Side-chain replacements in a minibinder against an AAA family ATPase

The surface this binder covered was mostly helical, with a patch of alanine and valine flanked by acidic side chains and a pair of arginines toward one end. It belongs to an AAA family ATPase from Hyphomicrobiales, and the sequence may represent a single domain. Every structure and binding effect described here was predicted by computation, and none was measured.

Target sequence: MSPPSPPRSPPLVILLVGLPGAGKTTLARALAPRIDAVVLNRDDIRDAIFPEAFLDYSAAQNEVGTDALLGVLTYLLRHKQPGFVIVDGKPFSRKAEIAVVKALAETHAADLLVLHCVAPPEIIEGRLRHGLADPRNVRAQRDPEKAARIGRVFEAIDVPHAVIDTTVPMPDMLARCIAAIEAVRAGRSGGKG

Starting binder sequence: GRREELEEFIKLMKNYAKAIAAYAAAYKALDDNDDDDEFDDLEDALEKAQGDMRLALALLQKSQHENADNPDVPALAGSVDRLVALHRSVVYQ

The two are predicted to dock like this:
């Protein structure tokens, strides 16, 4: 006989923060099936909504992608209440950007977990240079020079977050993420009134 | 009390209006720019201004949600709709 199921937790938004090349998307791809998460990736959304002939990787197109990501996130939290939503596909390097996601989660009674993906600068540089074999990364300026510029303006993360070292084996990364998820869930002690 | 809730809501509306204006100014600076050396800085400024505008809206919408029981807040829904329309007009010119 199985024990009774625990009370259903509210949706958890898992926001991946970090430089280009810090390992966010690789982590998202591994974590999502483990927890049955919906993944919203800003770059994938931008690439899907602009016709290829006009896709230019400009700040303006990136921001249309961000608006679409936030619209889908809002819709899911309001109308579907998925167990987990992973948000990825941009660095989220500014406090205001994280604060938008936090405010959306709070508005819809969802929890927020911020995962700060990190790696040493030389590892990030190597990853980005290897990725330039893909012409789309070249067009998108996904290179070490752009990452360094983002790094110079990267603001301190002023909300609770877990640091995820992306140089360790994936099972260890996933264990760290699962522990962080469980910590958020444990902070919701007691049943729903 | 309800007066304090309304005063804070109006402050959030004003902050949103200011953020919309700041975005419009950043957009114009980038659009008018002929100097390739300034492009990256102006593009960064525009991205920041848009993020600030998104945050101001999200905070306003959060307050609107949290204060739905204060009748003075829903009474301002038309003003919020006008600000959202202005926001869209500066983004989608």
């Amino acid at each position: 006989m199985s024990p009774p199921s625990p009370p259903r937790s509210p949706p958890l938004v898992i926001l991946l923060v970090g430089l280009p090349g810090a390992g966010k998307t690789t982590l998202a791809r591994a974590l999502a099936p483990r927890i049955d998460a919906v993944v919203l990736n800003r770059d994938d959304i931008r690439d899907a909504i602009f016709p290829e002939a006009f896709l230019d990787y400009s700040a303006a197109q990136n921001e249309v992608g961000t608006d679409a990501l936030l619209g889908v996130l809002t819709y899911l939290l309001r109308h579907k209440q998925p167990g987990f939503v992973i948000v990825d596909g941009k660095p989220f390097s500014r406090k205001a950007e994280i604060a938008v996601v936090k405010a959306l989660a709070e508005t819809h009674a969802a929890d927020l977990l911020v995962l700060h993906c990190v790696a040493p600068p030389e590892i990030i540089e190597g990853r980005l240079r290897h990725g330039l074999a893909d012409p789309r990364n070249v067009r998108a300026q996904r290179d070490p020079e752009k990452a360094a510029r983002i790094g110079r303006v990267f603001e301190a993360i002023d909300v609770p977050h877990a640091v995820i070292d992306t140089t360790v084996p994936m099972p260890d990364m996933l264990a760290r993420c699962i522990a962080a998820i469980e910590a958020v869930r444990a902070g919701r002690s007691g049943g729903k009134g | 009390g309800r007066r304090e809730e309304l005063e804070e809501f109006i402050k959030l509306m004003k902050n949103y209006a200011k953020a919309i204006a700041a975005y419009a100014a950043a957009y114009k600076a980038l659009d008018d720019n002929d100097d390739d050396d300034e492009f990256d800085d102006l593009e960064d400024a525009l991205e920041k201004a848009q993020g600030d505008m998104r945050l101001a809206l999200a905070l306003l919408q959060k307050s609107q949600h949290e204060n739905a029981d204060n009748p003075d807040v829903p009474a301002l829904a038309g003003s919020v709709d006008r600000l959202v329309a202005l926001h869209r007009s500066v983004v989608y010119q």

The 93-residue binder met this surface with its second helix, where all replacements lay unless noted. Each mutant was made from, and compared with, the best design so far, called the incumbent.

1. Asp52Ser and Arg54Pro came first. The binder's Asp52 grazed target Ala96. Its Arg54 formed salt bridges with target Glu63 and Asp67, hydrogen-bonded to the Glu63 backbone and lay against Thr66. With the pair, predicted affinity fell steeply, and the complex could not be modelled reliably. Proline removes the charge and disrupts helices, making it the likelier cause, though the serine was not tested separately.

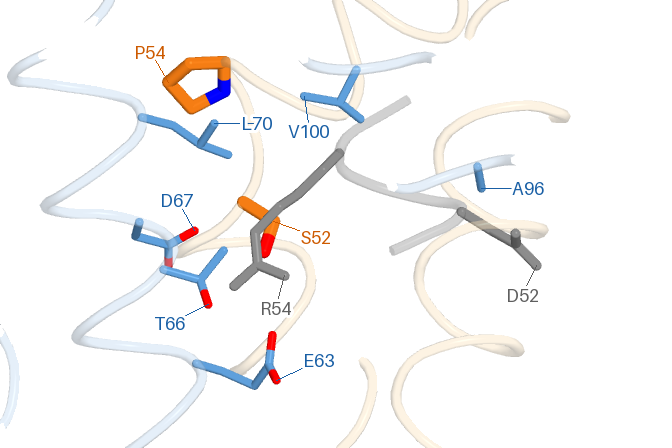
Arg54Pro and Asp52Ser overlaid on the earlier pose near target Glu63, Asp67 and Ala96, with old side chains gray, new ones orange and target residues blue. Throughout, dashed lines are the polar contacts of just the one model drawn; the text goes by what most predictions agree on, which may be fewer bonds.

2. Arg54Lys changed the same arginine alone, keeping a positive charge beside target Glu63 and Asp67. The mutant likely ranked far below the incumbent as a binder. Lysine retained both salt bridges and the Thr66 contact but lost the backbone hydrogen bond. Charge was apparently not enough: arginine's broad guanidinium group can serve more partners at once than lysine's single amine.

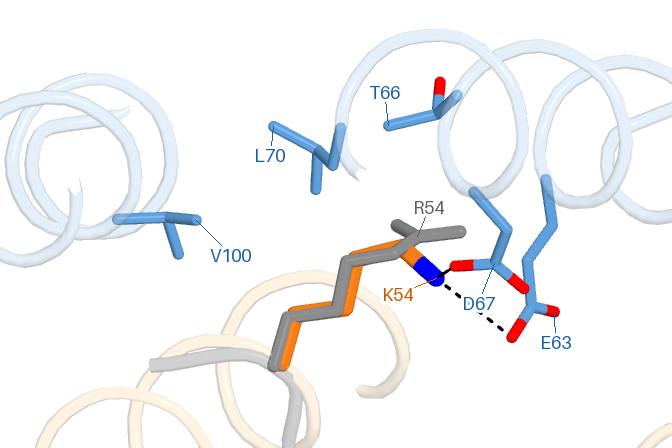
Arg54Lys with target Glu63, Thr66 and Asp67.

3. Ala58Leu and Leu59Tyr enlarged two binder residues that brushed target Ala103, with Ala58 also skimming Val100. Per the model, they probably impaired recognition severely. No trustworthy pose emerged. The added bulk may have crowded the facing helix, but there were no contacts to confirm this.

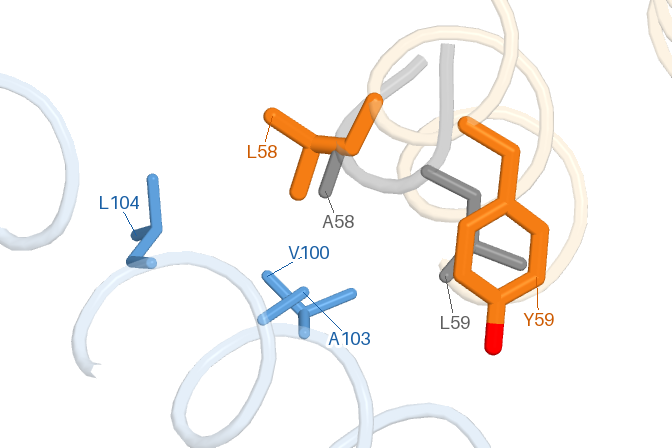
Ala58Leu and Leu59Tyr with target Val100, Ala103 and Leu104.

4. Glu43His and Gly51Met replaced a glutamate resting on target Ala59 and a glycine just within reach of target Ala96 and Val100. Computed affinity dropped sharply, and the binder's placement became uncertain. Glycine may let the helices approach too closely for methionine to fit, although the histidine could also have contributed.

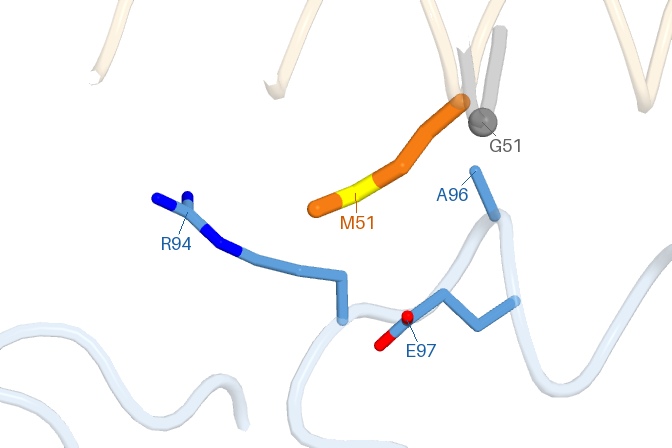
Gly51Met with target Arg94, Ala96 and Glu97.

5. Arg54Ile and Leu55Ile altered the arginine bridging target Glu63 and Asp67 and the leucine nestled among target Ala96, Ala99 and Val100. The mutant was predicted to rank far beneath the incumbent, with no dependable pose. Isoleucine cannot supply arginine's polar bonds, which could explain the loss without any effect from position 55.

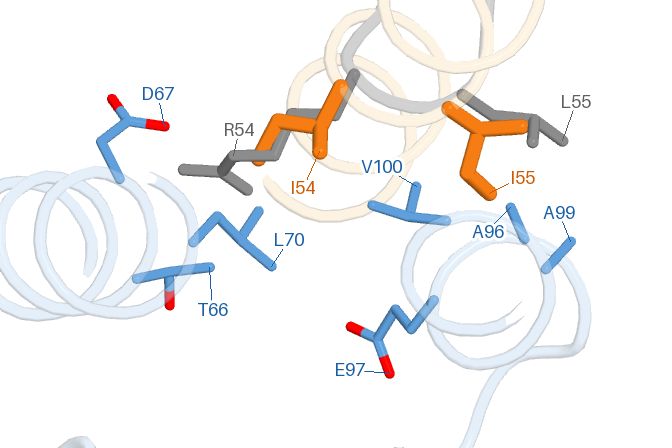
Arg54Ile and Leu55Ile overlaid on the earlier pose near target Asp67, Ala96, Ala99 and Val100.

6. Glu43Tyr put an aromatic ring in place of the glutamate touching target Ala59. In the model, this probably weakened recognition. Tyrosine touched the same alanine and found no new partner, so the contacts did not explain the decline.

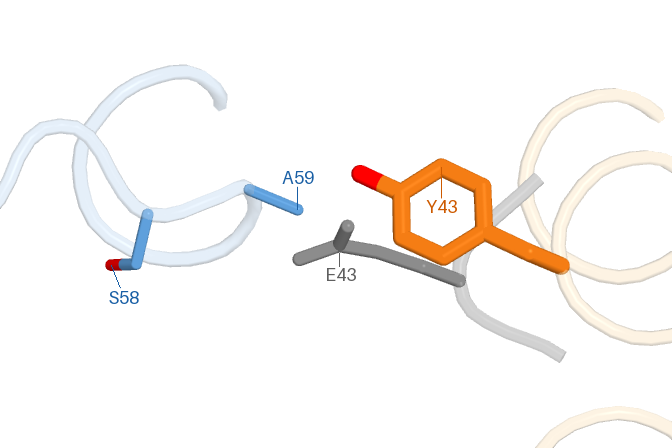
Glu43Tyr with target Ser58 and Ala59.

7. Lys62Arg replaced a lysine that lay along target Ala103 and Glu106 and formed a salt bridge with the latter. Predicted affinity fell. Arginine kept the salt bridge but gave up the close packing, and the binder's Glu43 left target Ala59. Lysine's slimmer tip probably fitted this spot better.

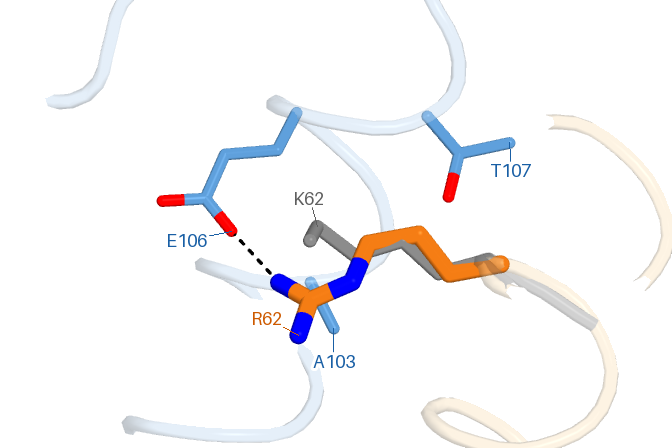
Lys62Arg with target Ala103, Glu106 and Thr107.

8. Gln50Thr and Leu59Phe changed a glutamine leaning on target Glu63 and the leucine at the edge of target Ala103. The mutant likely stood far below the incumbent as a binder, and its position on the target was unresolved. Both mutants with a ring at binder position 59 had now behaved this way, suggesting limited room, though each carried a second replacement.

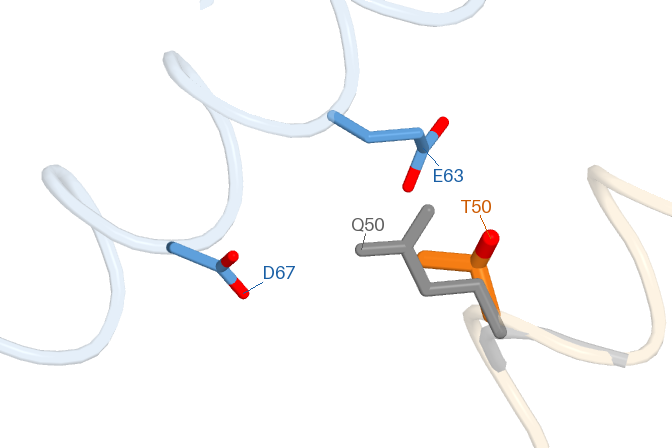
Gln50Thr overlaid on the earlier pose near target Glu63 and Asp67.

9. Ala58Leu and His65Leu replaced the alanine near target Val100 and Ala103, and a histidine that touched target Thr107 and hydrogen-bonded to its backbone. Together they probably reduced recognition, according to the model. Leu58 reached target Val100 and Leu104, and the binder's Asp40 gained a backbone hydrogen bond with target Arg149. However, Leu65 held no lasting contact, and the binder's Lys62 lost both target Ala103 and its Glu106 salt bridge. The losses at this end of the helix seemed to outweigh the gains.

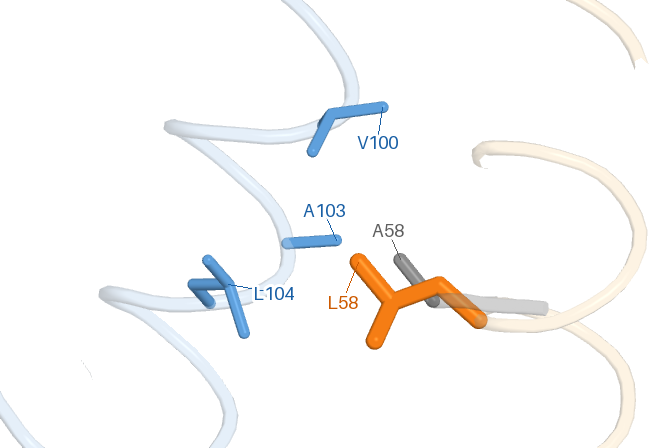
Ala58Leu with target Val100, Ala103 and Leu104.

10. Asp40Phe and Lys62Tyr replaced an aspartate lying against target Arg149 and the lysine paired with target Glu106. Modelled affinity fell a long way. Phe40 stayed on Arg149, while Tyr62 touched Glu106 and Thr107 without a salt bridge. The binder's His65 lost its hydrogen bond to Thr107, although its Glu47 gained a salt bridge with target Arg94. Disruption around position 62 was a plausible cause, but neither replacement was isolated.

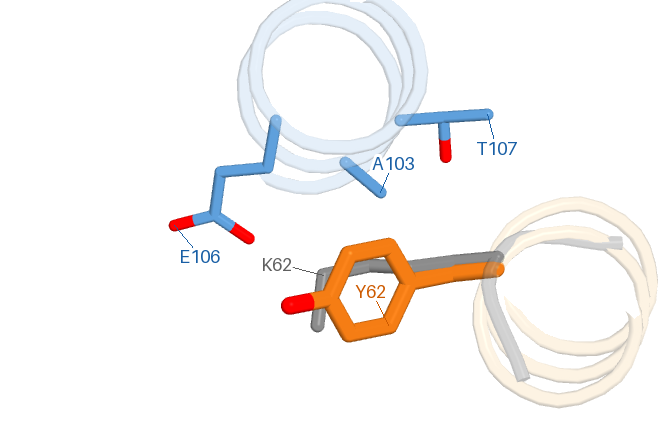
Lys62Tyr with target Ala103, Glu106 and Thr107.

11. Asp40Tyr and Gln50Thr changed the binder residues touching target Arg149 and Glu63, respectively. The mutant was predicted to rank above the incumbent and took its place, carrying both replacements forward. Each new side chain kept the old partner. The binder's Glu43 loosened from target Ala59, and its Glu47 no longer sat close to the like-charged Glu63. A tyrosine ring can lie favorably against arginine, which may have helped, but the credit belonged to the pair. Thr50 was evidently tolerable, casting more suspicion on Phe59 in mutant 8.

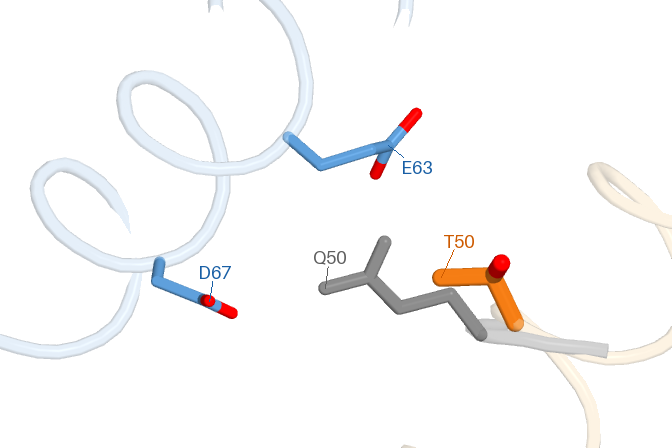
Gln50Thr with target Glu63 and Asp67.

12. Glu43Asn and Arg54Gly replaced a glutamate now only grazing target Ala59 and the arginine bound to target Glu63 and Asp67. Per the model, recognition probably suffered badly, and no credible complex was obtained. Glycine removes all of that side chain's interactions and destabilizes helices, so it was the stronger suspect.

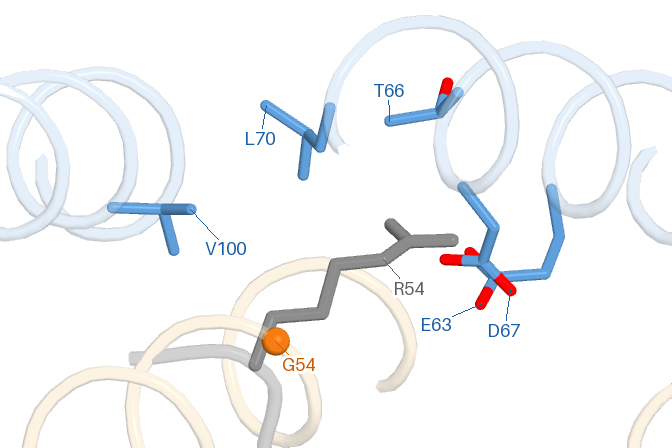
Arg54Gly with target Glu63, Thr66 and Asp67.

13. Glu47Leu and His65Val replaced a glutamate in faint contact with target Arg94 and the histidine hydrogen-bonded to target Thr107. Predicted affinity rose, and both replacements entered the new incumbent. Leu47 settled against target Glu63, from which the binder's Thr50 eased away. Val65 touched Thr107 without a hydrogen bond, suggesting that bond was dispensable. Leucine may have helped by covering Glu63's carbon chain without repelling its charge, though the two contributions were not separated.

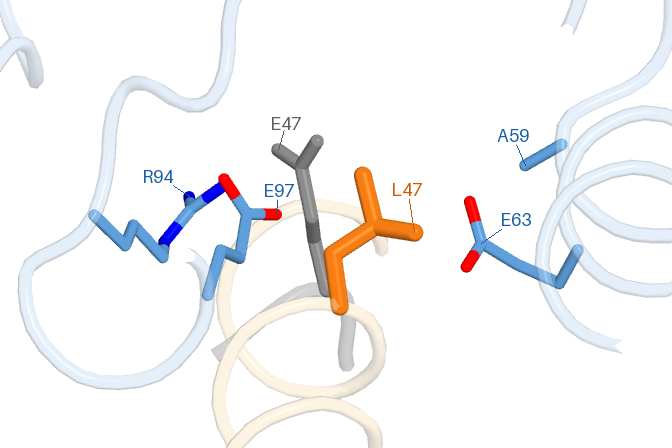
Glu47Leu with target Ala59, Glu63, Arg94 and Glu97.

14. Asp44Leu and Lys62Arg changed two salt-bridging residues. The binder's Asp44, initially paired with target Arg149, now paired with Arg94, while its Lys62 still engaged target Ala103 and Glu106. The mutant likely ranked far below the incumbent as a binder and had no reliable pose. Lys62Arg had already been unfavorable alone, and removing an acid beside the target's arginines may have compounded the loss.

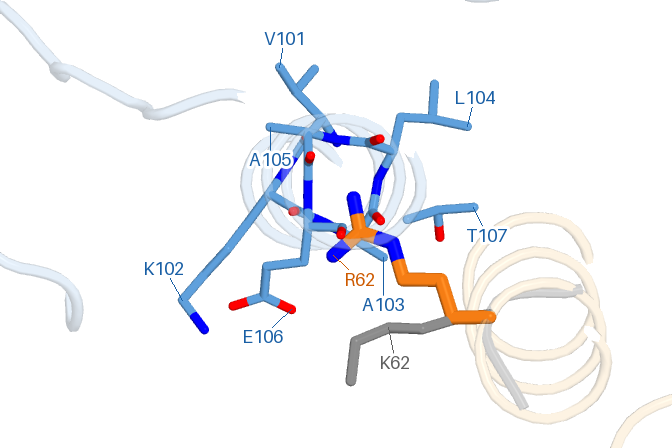
Lys62Arg overlaid on the earlier pose near target Ala103, Glu106 and Thr107.

15. Leu47Asp and Arg54Lys replaced two binder residues that both contacted target Glu63. In the model, they probably damaged recognition greatly. Asp47 formed a salt bridge with target Arg94 but came near the negative charge of Glu97. Lys54 kept its salt bridges while losing the backbone hydrogen bond and the Thr66 contact. Given mutant 2, the lysine alone could have accounted for the result.

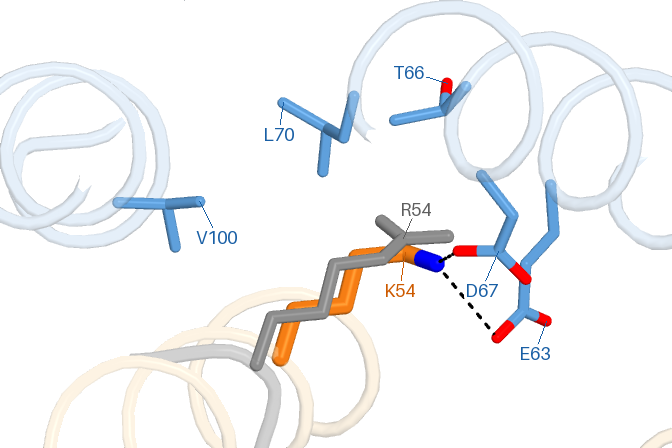
Arg54Lys with target Glu63, Thr66 and Asp67.

16. Tyr27Lys lay in the binder's first helix, where the tyrosine had no persistent contact with the target. Computed affinity increased, and the mutant became the incumbent. Lysine made no steady contact either, so the interface offered no explanation. An indirect effect on the binder's fold or charge was possible.

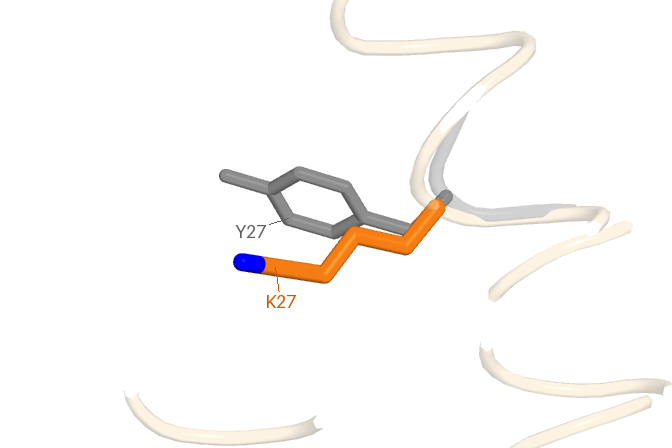
Tyr27Lys, with no target residue near enough to be drawn.

17. Leu47Val and Thr50Val replaced the leucine resting on target Glu63 and the threonine that just reached it. The mutant was predicted to rank far below the incumbent. Val50 now pressed against Glu63 and the binder's Lys48 touched target Arg94, but Val47 only skimmed target Ala59, Glu63, Arg94 and Glu97. Valine may have been too short at position 47, and two valines, which are poor helix formers, may also have weakened the helix.

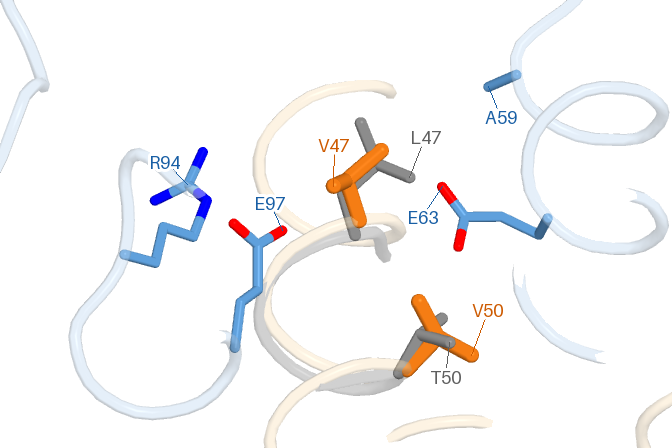
Leu47Val and Thr50Val with target Ala59, Glu63, Arg94 and Glu97.

The best design overall was mutant 16, carrying Tyr27Lys, Asp40Tyr, Glu47Leu, Gln50Thr and His65Val. It was predicted to bind far better than the starting design, and its interface was modelled with confidence.

Final binder sequence: GRREELEEFIKLMKNYAKAIAAYAAAKKALDDNDDDDEFYDLEDALLKATGDMRLALALLQKSQVENADNPDVPALAGSVDRLVALHRSVVYQ

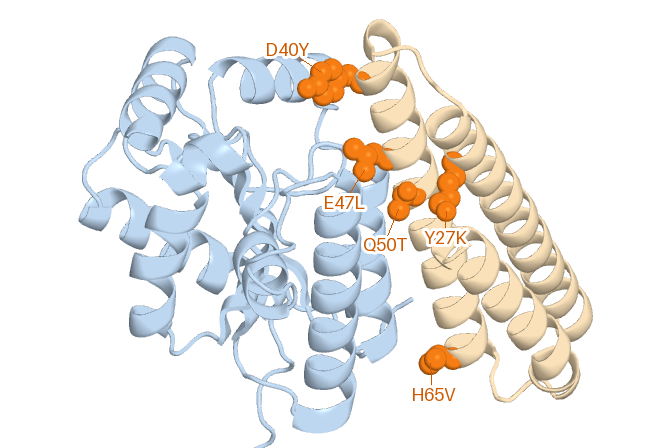
The whole final complex, with the target pale blue, the binder pale orange and side chains differing from the start shown as orange spheres.

For this target, the predictions favored a helix with two positive anchors. Binder position 54 needed arginine to engage target Glu63, Thr66 and Asp67, and even lysine was a poor substitute. Position 62 did best with lysine, combining contact with target Ala103 and a salt bridge to Glu106. Between them, the binder's Leu55 covered the nonpolar patch of target Ala96, Ala99 and Val100.

Around this core, the predictions favored uncharged side chains: binder Tyr40 on target Arg149, Leu47 on Glu63 and Val65 on Thr107, with threonine at binder position 50. All arrived in pairs, so their individual worth remained uncertain. Binder position 43 did better with glutamate than tyrosine against target Ala59, and position 27, away from the interface, preferred lysine to tyrosine.

The clearest thing to avoid was replacing either anchor. More tentatively, since the evidence came from double mutants, the predictions also disfavored added bulk at binder positions 51, 58 and 59, loss of the acid at 44, and shorter side chains in place of Leu47.